# A two-helix minibinder on a Streptomyces recombinase family protein

The binder covers a largely helical surface of a recombinase family protein from Streptomyces, where exposed leucines and alanines lie among acidic and polar side chains. The starting design is a 69-residue minibinder, with two helices joined by a short glycine-rich turn. All structures and binding outcomes here come from computation, and none has been measured.

Target sequence: MTRLPTLPPRATRPADRRSGARAGRPPVHTGGGLLREAMSAQDLRALREAQLNRALQHLDASGTTVRVGCYALVGPGGDPGVRLRETRALANRLGWAPGPRLVTYDSTGMTDPLIRPQLARLLAAIGREDIHGIVTVSRTDITDFPTAYLDVLAAVQARGGFLALARDETGL

Starting binder sequence: KKKKKKKKKYLKKQRENLINHIKIIIFFLEIKKKGGGSPKYIKKIKKLLEFYKKQLKKVEKKLKEVEKQ

The predicted pose of the binder on its target:
């Protein structure tokens, strides 16, 4: 049993603010304030890691080889190669098999992450059980906006999958 | 008729998203209870859950109104 650090109840979005919110709209104080107060970067990490661990325990119990897709988000005209190699390296270290032709990227993060073509393709592959999870370098390959990040974790969980990060939500 | 069909599709998508949020918050609540989370913090998560449940009821009511037409 590993003891997790207690999260401060009033931590406003810790240190990850340098990647601005892509939707550009500040959270509203009533409903949005409640989510912000409940879901710090450390809480998002705990949720993602618990989702990951539950999925891995399930696959281990069934004797299933873990298969993953690798994903990066880059700017327009950007080269995803370094980030995608980092995701492959993580998967290799963890003994996770690559899904065939499921190493991919999107070149814009200005839209809802759930409608990005290549991320959506990987989510569909989780739903078909062609892969069991998605590997990225960091949270910034998904979104810096906490509500949109929770949307993605919820979509992954609804399909029985996981999200793994080479660099967790609390690190720089 | 196309306006009604587009509104119905939008509401169904909204409903699905809210259901998924409710499920992941329930999962999170289970984690915090097992991890010995403080009663005050668990109460905050339960308030968040009730907020999304109320939003889901609103969307389901709107869907029933659209389907009655």
């Amino acid at each position: 049993m590993t003891r997790l650090p207690t999260l401060p109840p009033r931590a406003t979005r810790p240190a990850d603010r340098r990647s601005g919110a892509r939707a550009g709209r500040p959270p509203v104080h009533t409903g949005g304030g409640l989510l912000r107060e409940a879901m710090s970067a450390q809480d998002l990490r705990a949720l993602r890691e618990a989702q990951l661990n539950r999925a891995l325990q399930h696959l281990d119990a069934s004797g299933t080889t873990v298969r993953v897709g690798c994903y990066a988000l880059v700017g327009p005209g950007g080269d995803p190669g370094v980030r995608l190699r980092e995701t492959r390296a993580l998967a290799n270290r963890l003994g996770w098999a690559p899904g065939p032709r499921l190493v991919t990227y999107d070149s814009t993060g200005m839209t809802d992450p759930l409608i990005r073509p290549q991320l959506a393709r990987l989510l569909a592959a989780i739903g078909r059980e062609d892969i069991h999870g998605i590997v990225t370098v960091s949270r910034t390959d998904i979104t810096d906006f906490p509500t949109a990040y929770l949307d993605v974790l919820a979509a992954v969980q609804a399909r029985g999958g996981f999200l793994a990060l080479a660099r967790d939500e609390t690190g720089l | 008729k196309k306006k009604k069909k587009k509104k119905k599709k939008y509401l169904k998508k909204q409903r699905e998203n809210l259901i998924n949020h409710i499920k992941i918050i329930i999962f999170f609540l289970e984690i915090k209870k097992k991890g010995g989370g403080s009663p005050k913090y668990i109460k905050k998560i339960k308030k968040l859950l009730e907020f999304y449940k109320k939003q889901l009821k609103k969307v389901e009511k709107k869907l029933k109104e659209v389907e009655k037409q």

On binder helix 1, Ile24 and Phe27 share the target's Leu47, with Ile24 also reaching Leu150, Leu153 and Ala154. On helix 2, Leu48 rests against the target's Leu34 and Leu35. Binder Lys32 and Tyr41 both make polar contacts with the target's Asp43. Each mutant is built on and compared with the current lead, which is initially the starting design. All mutations are in the binder.

## The central faces of both helices

The first mutant combines Ile24 to Met, Ile31 to Arg, Tyr41 to Trp and Phe51 to Thr, and is predicted to weaken binding sharply. It has no reliable placement on the target, so its contacts cannot be read. In the current lead, Ile31 touches the target's Ala50, Phe51 covers Gly31, and Tyr41 hydrogen-bonds to Asp43 and the Ala38 backbone. Adding charge at a nonpolar contact or removing the tyrosine hydroxyl could be costly, but no mutation can be singled out.

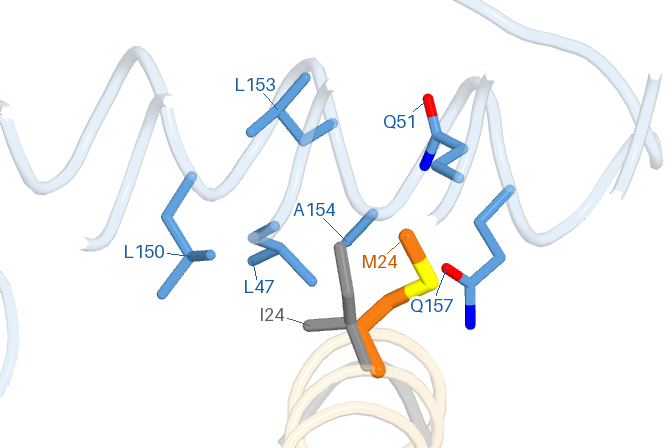
Ile24 to Met, laid onto the earlier pose near target Leu47, Leu150 and Leu153, with the old side chain gray, the new one orange and target residues blue. Throughout, dashed lines are the polar contacts of just the one model drawn; only those that persist from model to model count as bonds in the text.

Asn20 to Ser, Lys23 to Asp, Phe27 to Ile and Leu48 to Thr together give what is expected to be a much weaker binder. Again the model finds no dependable pose. Asn20 and Lys23 only graze the target, whereas Phe27 spreads across its Leu47, Ala50, Gln51, Arg54 and Gln157. Shrinking both Phe27 and Leu48 plausibly removes too much nonpolar surface.

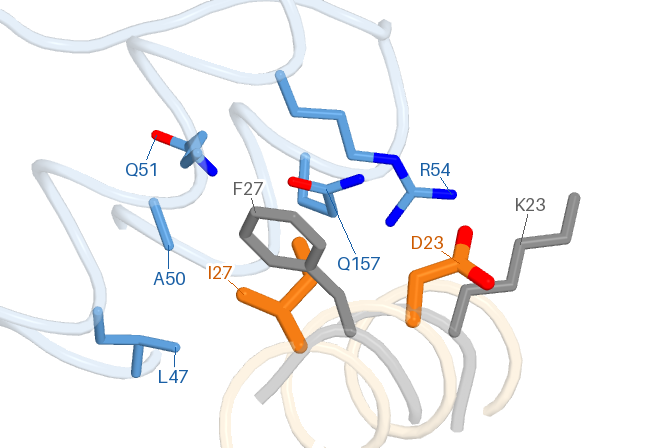
Phe27 to Ile and Lys23 to Asp, with target Leu47, Ala50, Gln51, Arg54 and Gln157.

## Along helix 1 and across to helix 2

Asn17 to Arg is predicted to strengthen binding greatly. The asparagine has no stable partner, while the arginine forms a salt bridge with the target's Asp112 and lies against Leu114. Its length and positive tip appear to suit a spot where an acid sits beside a nonpolar side chain. This mutant becomes the current lead.

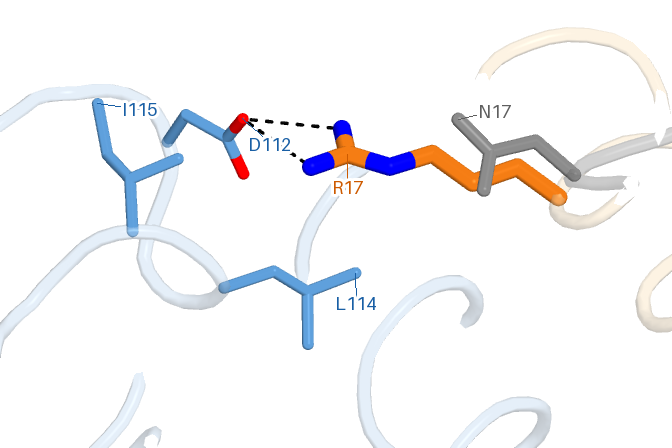
Asn17 to Arg, with target Asp112, Leu114 and Ile115.

The next mutant carries Asn20 to Leu, Ile24 to Leu, Ile31 to Leu and Phe51 to Trp, a set predicted to be harmful. Position 20 trades the target's Ala154 for Ala158, position 24 loses Leu150, and position 31 keeps Ala50. Phe51 lies along the target's His29, Thr30, Gly31 and Leu34 in the current lead, but tryptophan retains only Leu34. The new side chains are all hydrophobic, which suggests that shape matters as well as greasiness.

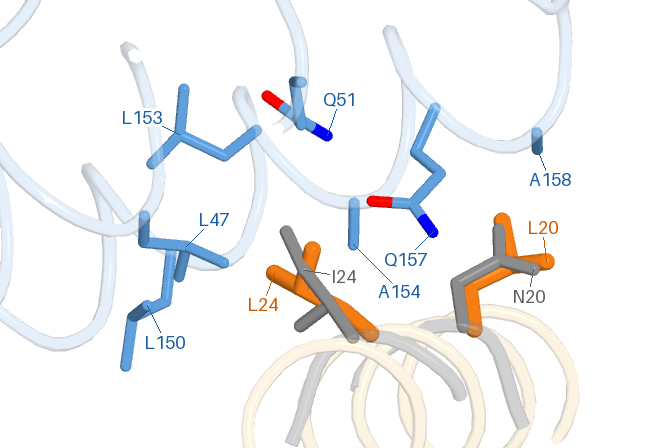
Ile24 to Leu and Asn20 to Leu, with target residues including Leu47, Leu150, Ala154 and Ala158.

With Glu16 to Lys, Lys23 to Gln, Phe28 to Tyr and Leu48 to Phe, the design is expected to be a weaker binder. Lys16 brings positive charge close to the target's Arg159, and Gln23 loses a faint touch on Gln157. Tyr28 gains a hydrogen bond to the target's Asp43 but gives up Met39, while Phe48 keeps Leu34 and Leu35 but leaves Ala38 and Met39. Repulsion and lost packing may together outweigh the new bond.

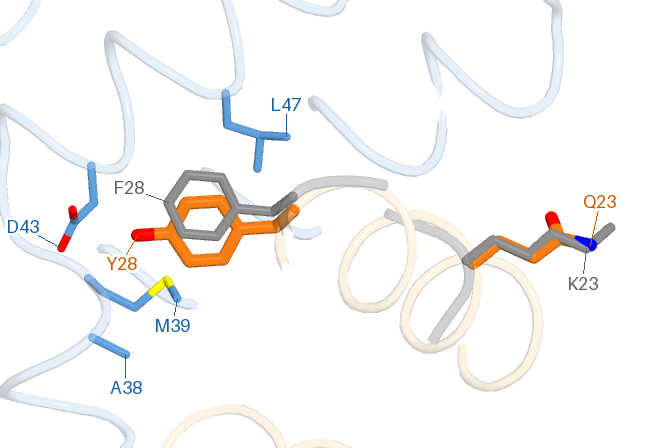
Phe28 to Tyr and Lys23 to Gln, with target Ala38, Met39, Asp43 and Leu47.

Lys44 to Asp is predicted to weaken binding. The lysine rests on the target's Ala38, and the shorter aspartate makes no lasting contact. A negative charge may also be unwelcome near the target's Glu37.

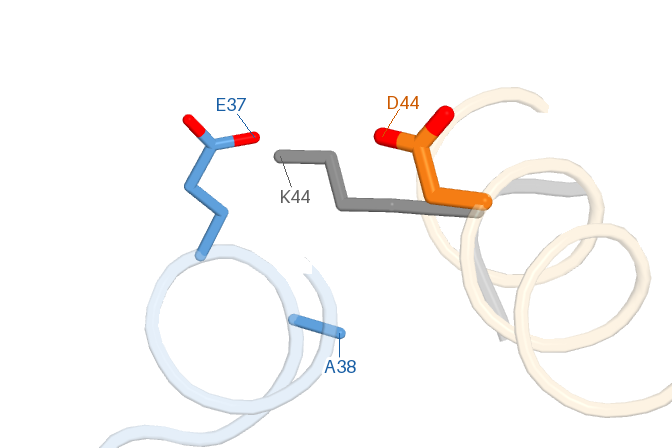
Lys44 to Asp, with target Glu37 and Ala38.

Lys7 to Met is predicted to be harmless, though it brings no gain. Neither side chain, near the start of helix 1, holds a contact with the target in this design. The current lead keeps its lysine.

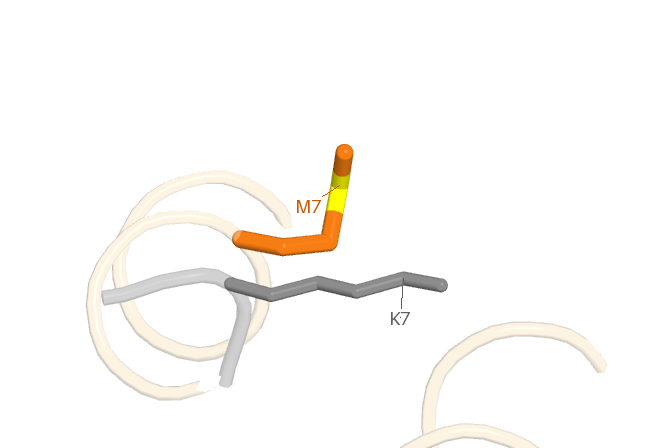
Lys7 to Met, with no target residue close enough to be drawn.

## Helix 1 and the neighborhood of target Asp43

Combining Asn20 to Tyr, Ile24 to Val, Phe28 to Tyr and Lys32 to His is predicted to be very harmful. No trustworthy pose emerges, so any explanation rests on the old contacts. Valine offers less bulk to the target's leucines, and mostly neutral histidine is a poor substitute for the lysine paired with Asp43. Tyrosine at position 20 might also crowd the target's Ala154.

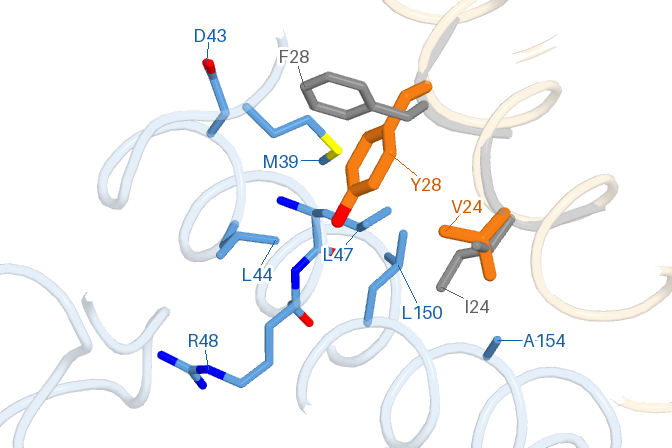
Phe28 to Tyr and Ile24 to Val, laid onto the earlier pose near target Met39, Asp43, Leu47 and Leu150.

Arg17 to Tyr yields what is expected to be a weaker binder. The contacts with the target's Asp112 and Leu114 disappear, and the tyrosine instead touches and hydrogen-bonds to Asp151. The binder shifts: His21 gains the target's Ala154 and Lys47 gains Leu34, while Asn20 loses Ala154 and Phe27 loses Gln157. These new contacts apparently do not make up for the arginine, which stays in the current lead.

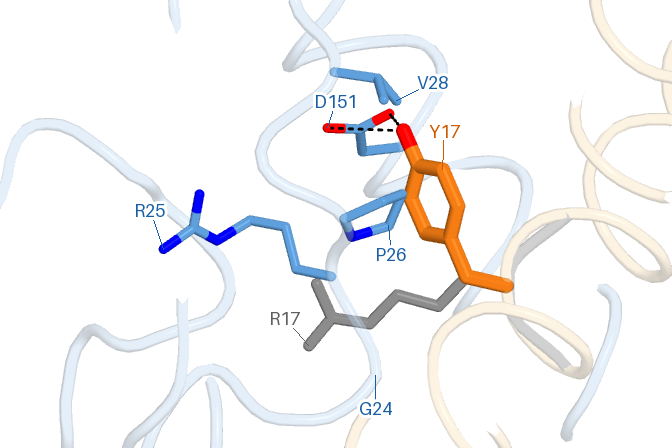
Arg17 to Tyr, with the old binder laid onto the new pose and target residues including Arg25, Pro26 and Asp151.

For Asn20 to Trp, His21 to Val, Phe27 to Leu and Phe28 to Thr, the prediction is much weaker binding. The mutant cannot be placed with confidence. It removes both aromatic rings that meet the target's Leu47, drops the His21 hydrogen bond to Asp151, and adds bulk near Ala154. Which of these matters most is unresolved.

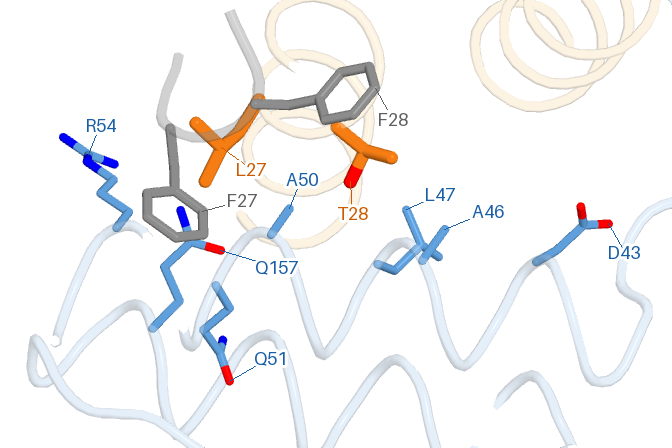
Phe27 to Leu and Phe28 to Thr, with target residues including Asp43, Leu47, Ala50 and Arg54.

Lys23 to Pro, Ile31 to Val, Lys32 to Ala and Tyr41 to Phe are together predicted to weaken binding. Val31 still touches the target's Ala50, but Ala32 cannot form the salt bridge to Asp43, and Phe41 lacks the hydroxyl for bonding to Asp43 and the Ala38 backbone. Proline may also distort helix 1. In the shifted pose, binder Lys44 picks up Asp43, Arg17 leaves Asp112 and Leu114 for Thr147, and Asn20 loses Ala154. The cost probably reflects this broad rearrangement.

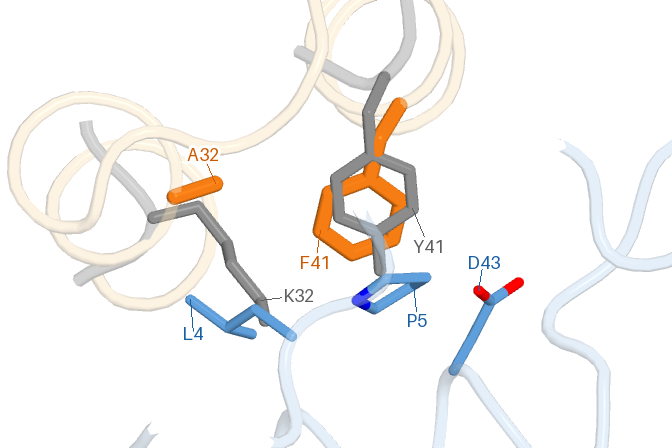
Tyr41 to Phe and Lys32 to Ala, with the old binder laid onto the new pose and target Leu4, Pro5 and Asp43.

## The target's N-terminal loop and its leucine patch

Gln55 to Glu is predicted to leave binding about the same. The glutamine, on helix 2, has no regular partner, and the glutamate only brushes the target's His29. So marginal a contact seems to count for little, and the mutation is not kept.

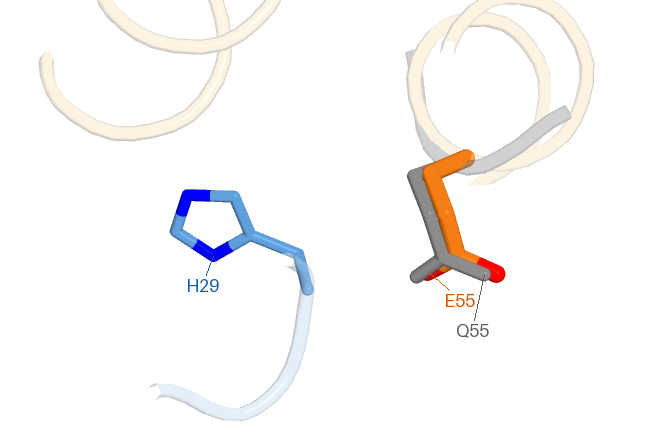
Gln55 to Glu, with target His29.

Ile24 to Asn is expected to make a far weaker binder. Asparagine still touches the target's Leu47, Ala154 and Gln157, but loses Leu150 and Leu153. It adds a hydrogen bond to Gln51, and binder Lys44 gains one to the Ala38 backbone. Neither appears to repay the cost of putting a polar amide among leucines. Because this mutation stands alone, it is direct evidence for the importance of position 24.

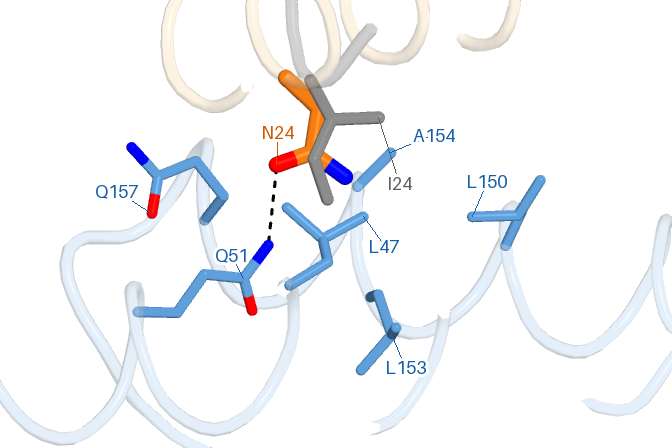
Ile24 to Asn, with target Leu47, Gln51, Leu150, Leu153, Ala154 and Gln157.

Lys7 to Met, His21 to Val, Tyr41 to Lys and Lys62 to Glu are jointly predicted to strengthen binding by a wide margin. Val21 gives up the histidine's hydrogen bond to the target's Asp151, but still packs against Leu150 and Asp151 and adds Ala154. Lys41 preserves the bond to the Ala38 backbone and replaces the tyrosine's hydrogen bond to Asp43 with a salt bridge. Met7 and Glu62, previously unengaged positions, now meet the target's Arg25 and Pro26 respectively, and binder Lys47 reaches Leu34.

All four mutations enter the current lead, and none can claim the credit. Met7 made no difference alone, and Val21 also appeared in a mutant predicted to be much weaker, so their value may depend on the accompanying changes.

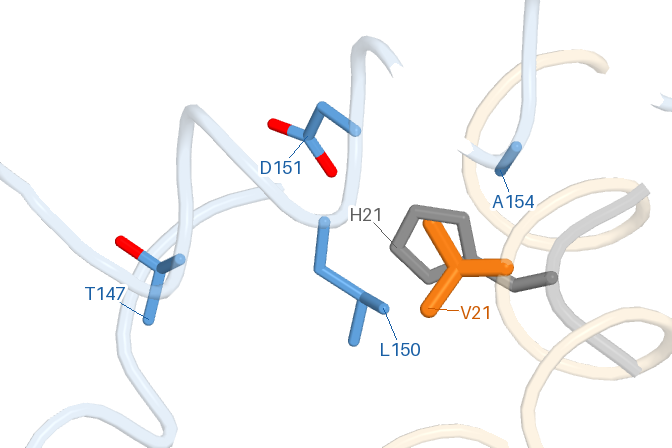
His21 to Val, with target Thr147, Leu150, Asp151 and Ala154.

Val59 to Thr is predicted to be neutral. The valine on helix 2 touches the target's Pro26, and the similarly sized but more polar threonine lets that contact go. This peripheral contact appears dispensable, though the current lead retains valine.

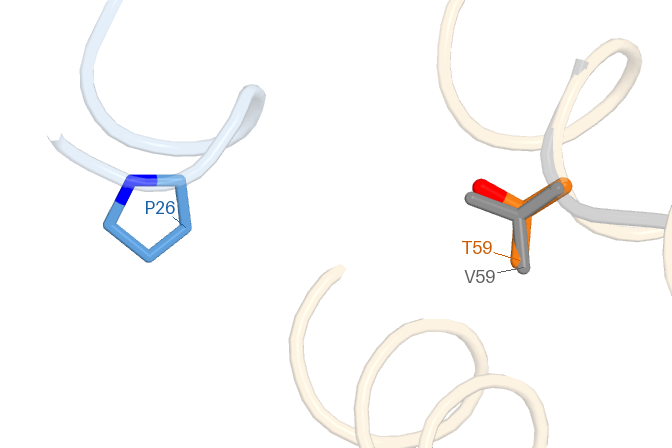
Val59 to Thr, with target Pro26.

Little change in binding is predicted for Lys23 to Asn. Neither side chain maintains a contact with the target, which likely explains the tolerance. The mutation is not carried forward.

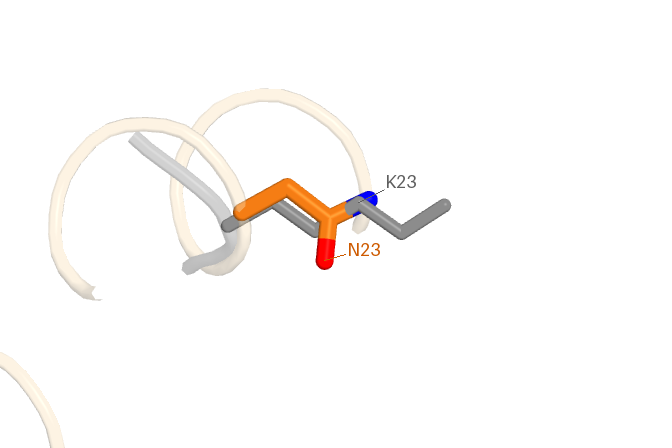
Lys23 to Asn, with no target residue close enough to be drawn.

## What this target wants from a binder

The best design carries Lys7 to Met, Asn17 to Arg, His21 to Val, Tyr41 to Lys and Lys62 to Glu. It has a confidently modelled interface and is expected to be a much stronger binder than the starting design.

Final binder sequence: KKKKKKMKKYLKKQRERLINVIKIIIFFLEIKKKGGGSPKKIKKIKKLLEFYKKQLKKVEKELKEVEKQ

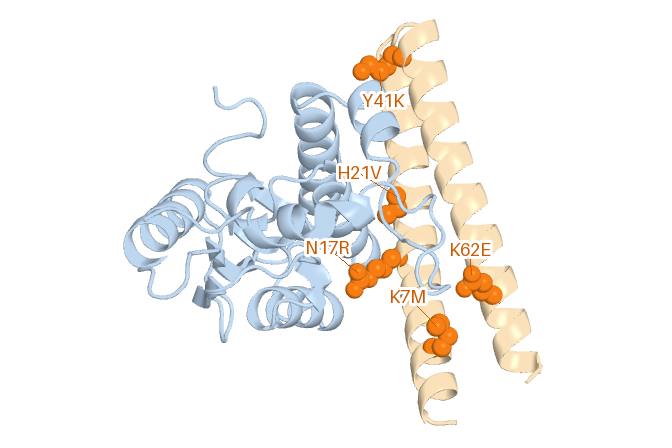
The final complex, with the target pale blue, the binder pale orange and the side chains that differ from the start as orange spheres.

The predictions favor a closely fitted hydrophobic center. Binder Ile24 fills the patch formed by the target's Leu47, Leu150, Leu153 and Ala154, flanked by Val21, Phe27, Phe28 and Ile31. On helix 2, Leu48 and Phe51 cover the area around the target's Leu34. The evidence is clearest for Ile24, since the others were changed only in combinations.

Around this center, the predictions favor long, positive side chains facing the target's acids: Arg17 at Asp112 and Leu114, Lys32 and Lys41 at Asp43, and Lys44 beside Glu37 and Ala38. Arg17 and Lys44 are each supported by single mutations. Binder positions 23, 55 and 59 tolerate the polar replacements tested alone, while contacts with the target's Arg25 and Pro26 are of uncertain individual value.

The predictions argue against a polar residue at position 24, an acid at 44, and the loss of arginine at 17. They also counsel caution over shrinking the central phenylalanines or stripping Asp43 of its partners. On this surface, a new hydrogen bond is not expected to compensate for losing well-fitted packing or a salt bridge.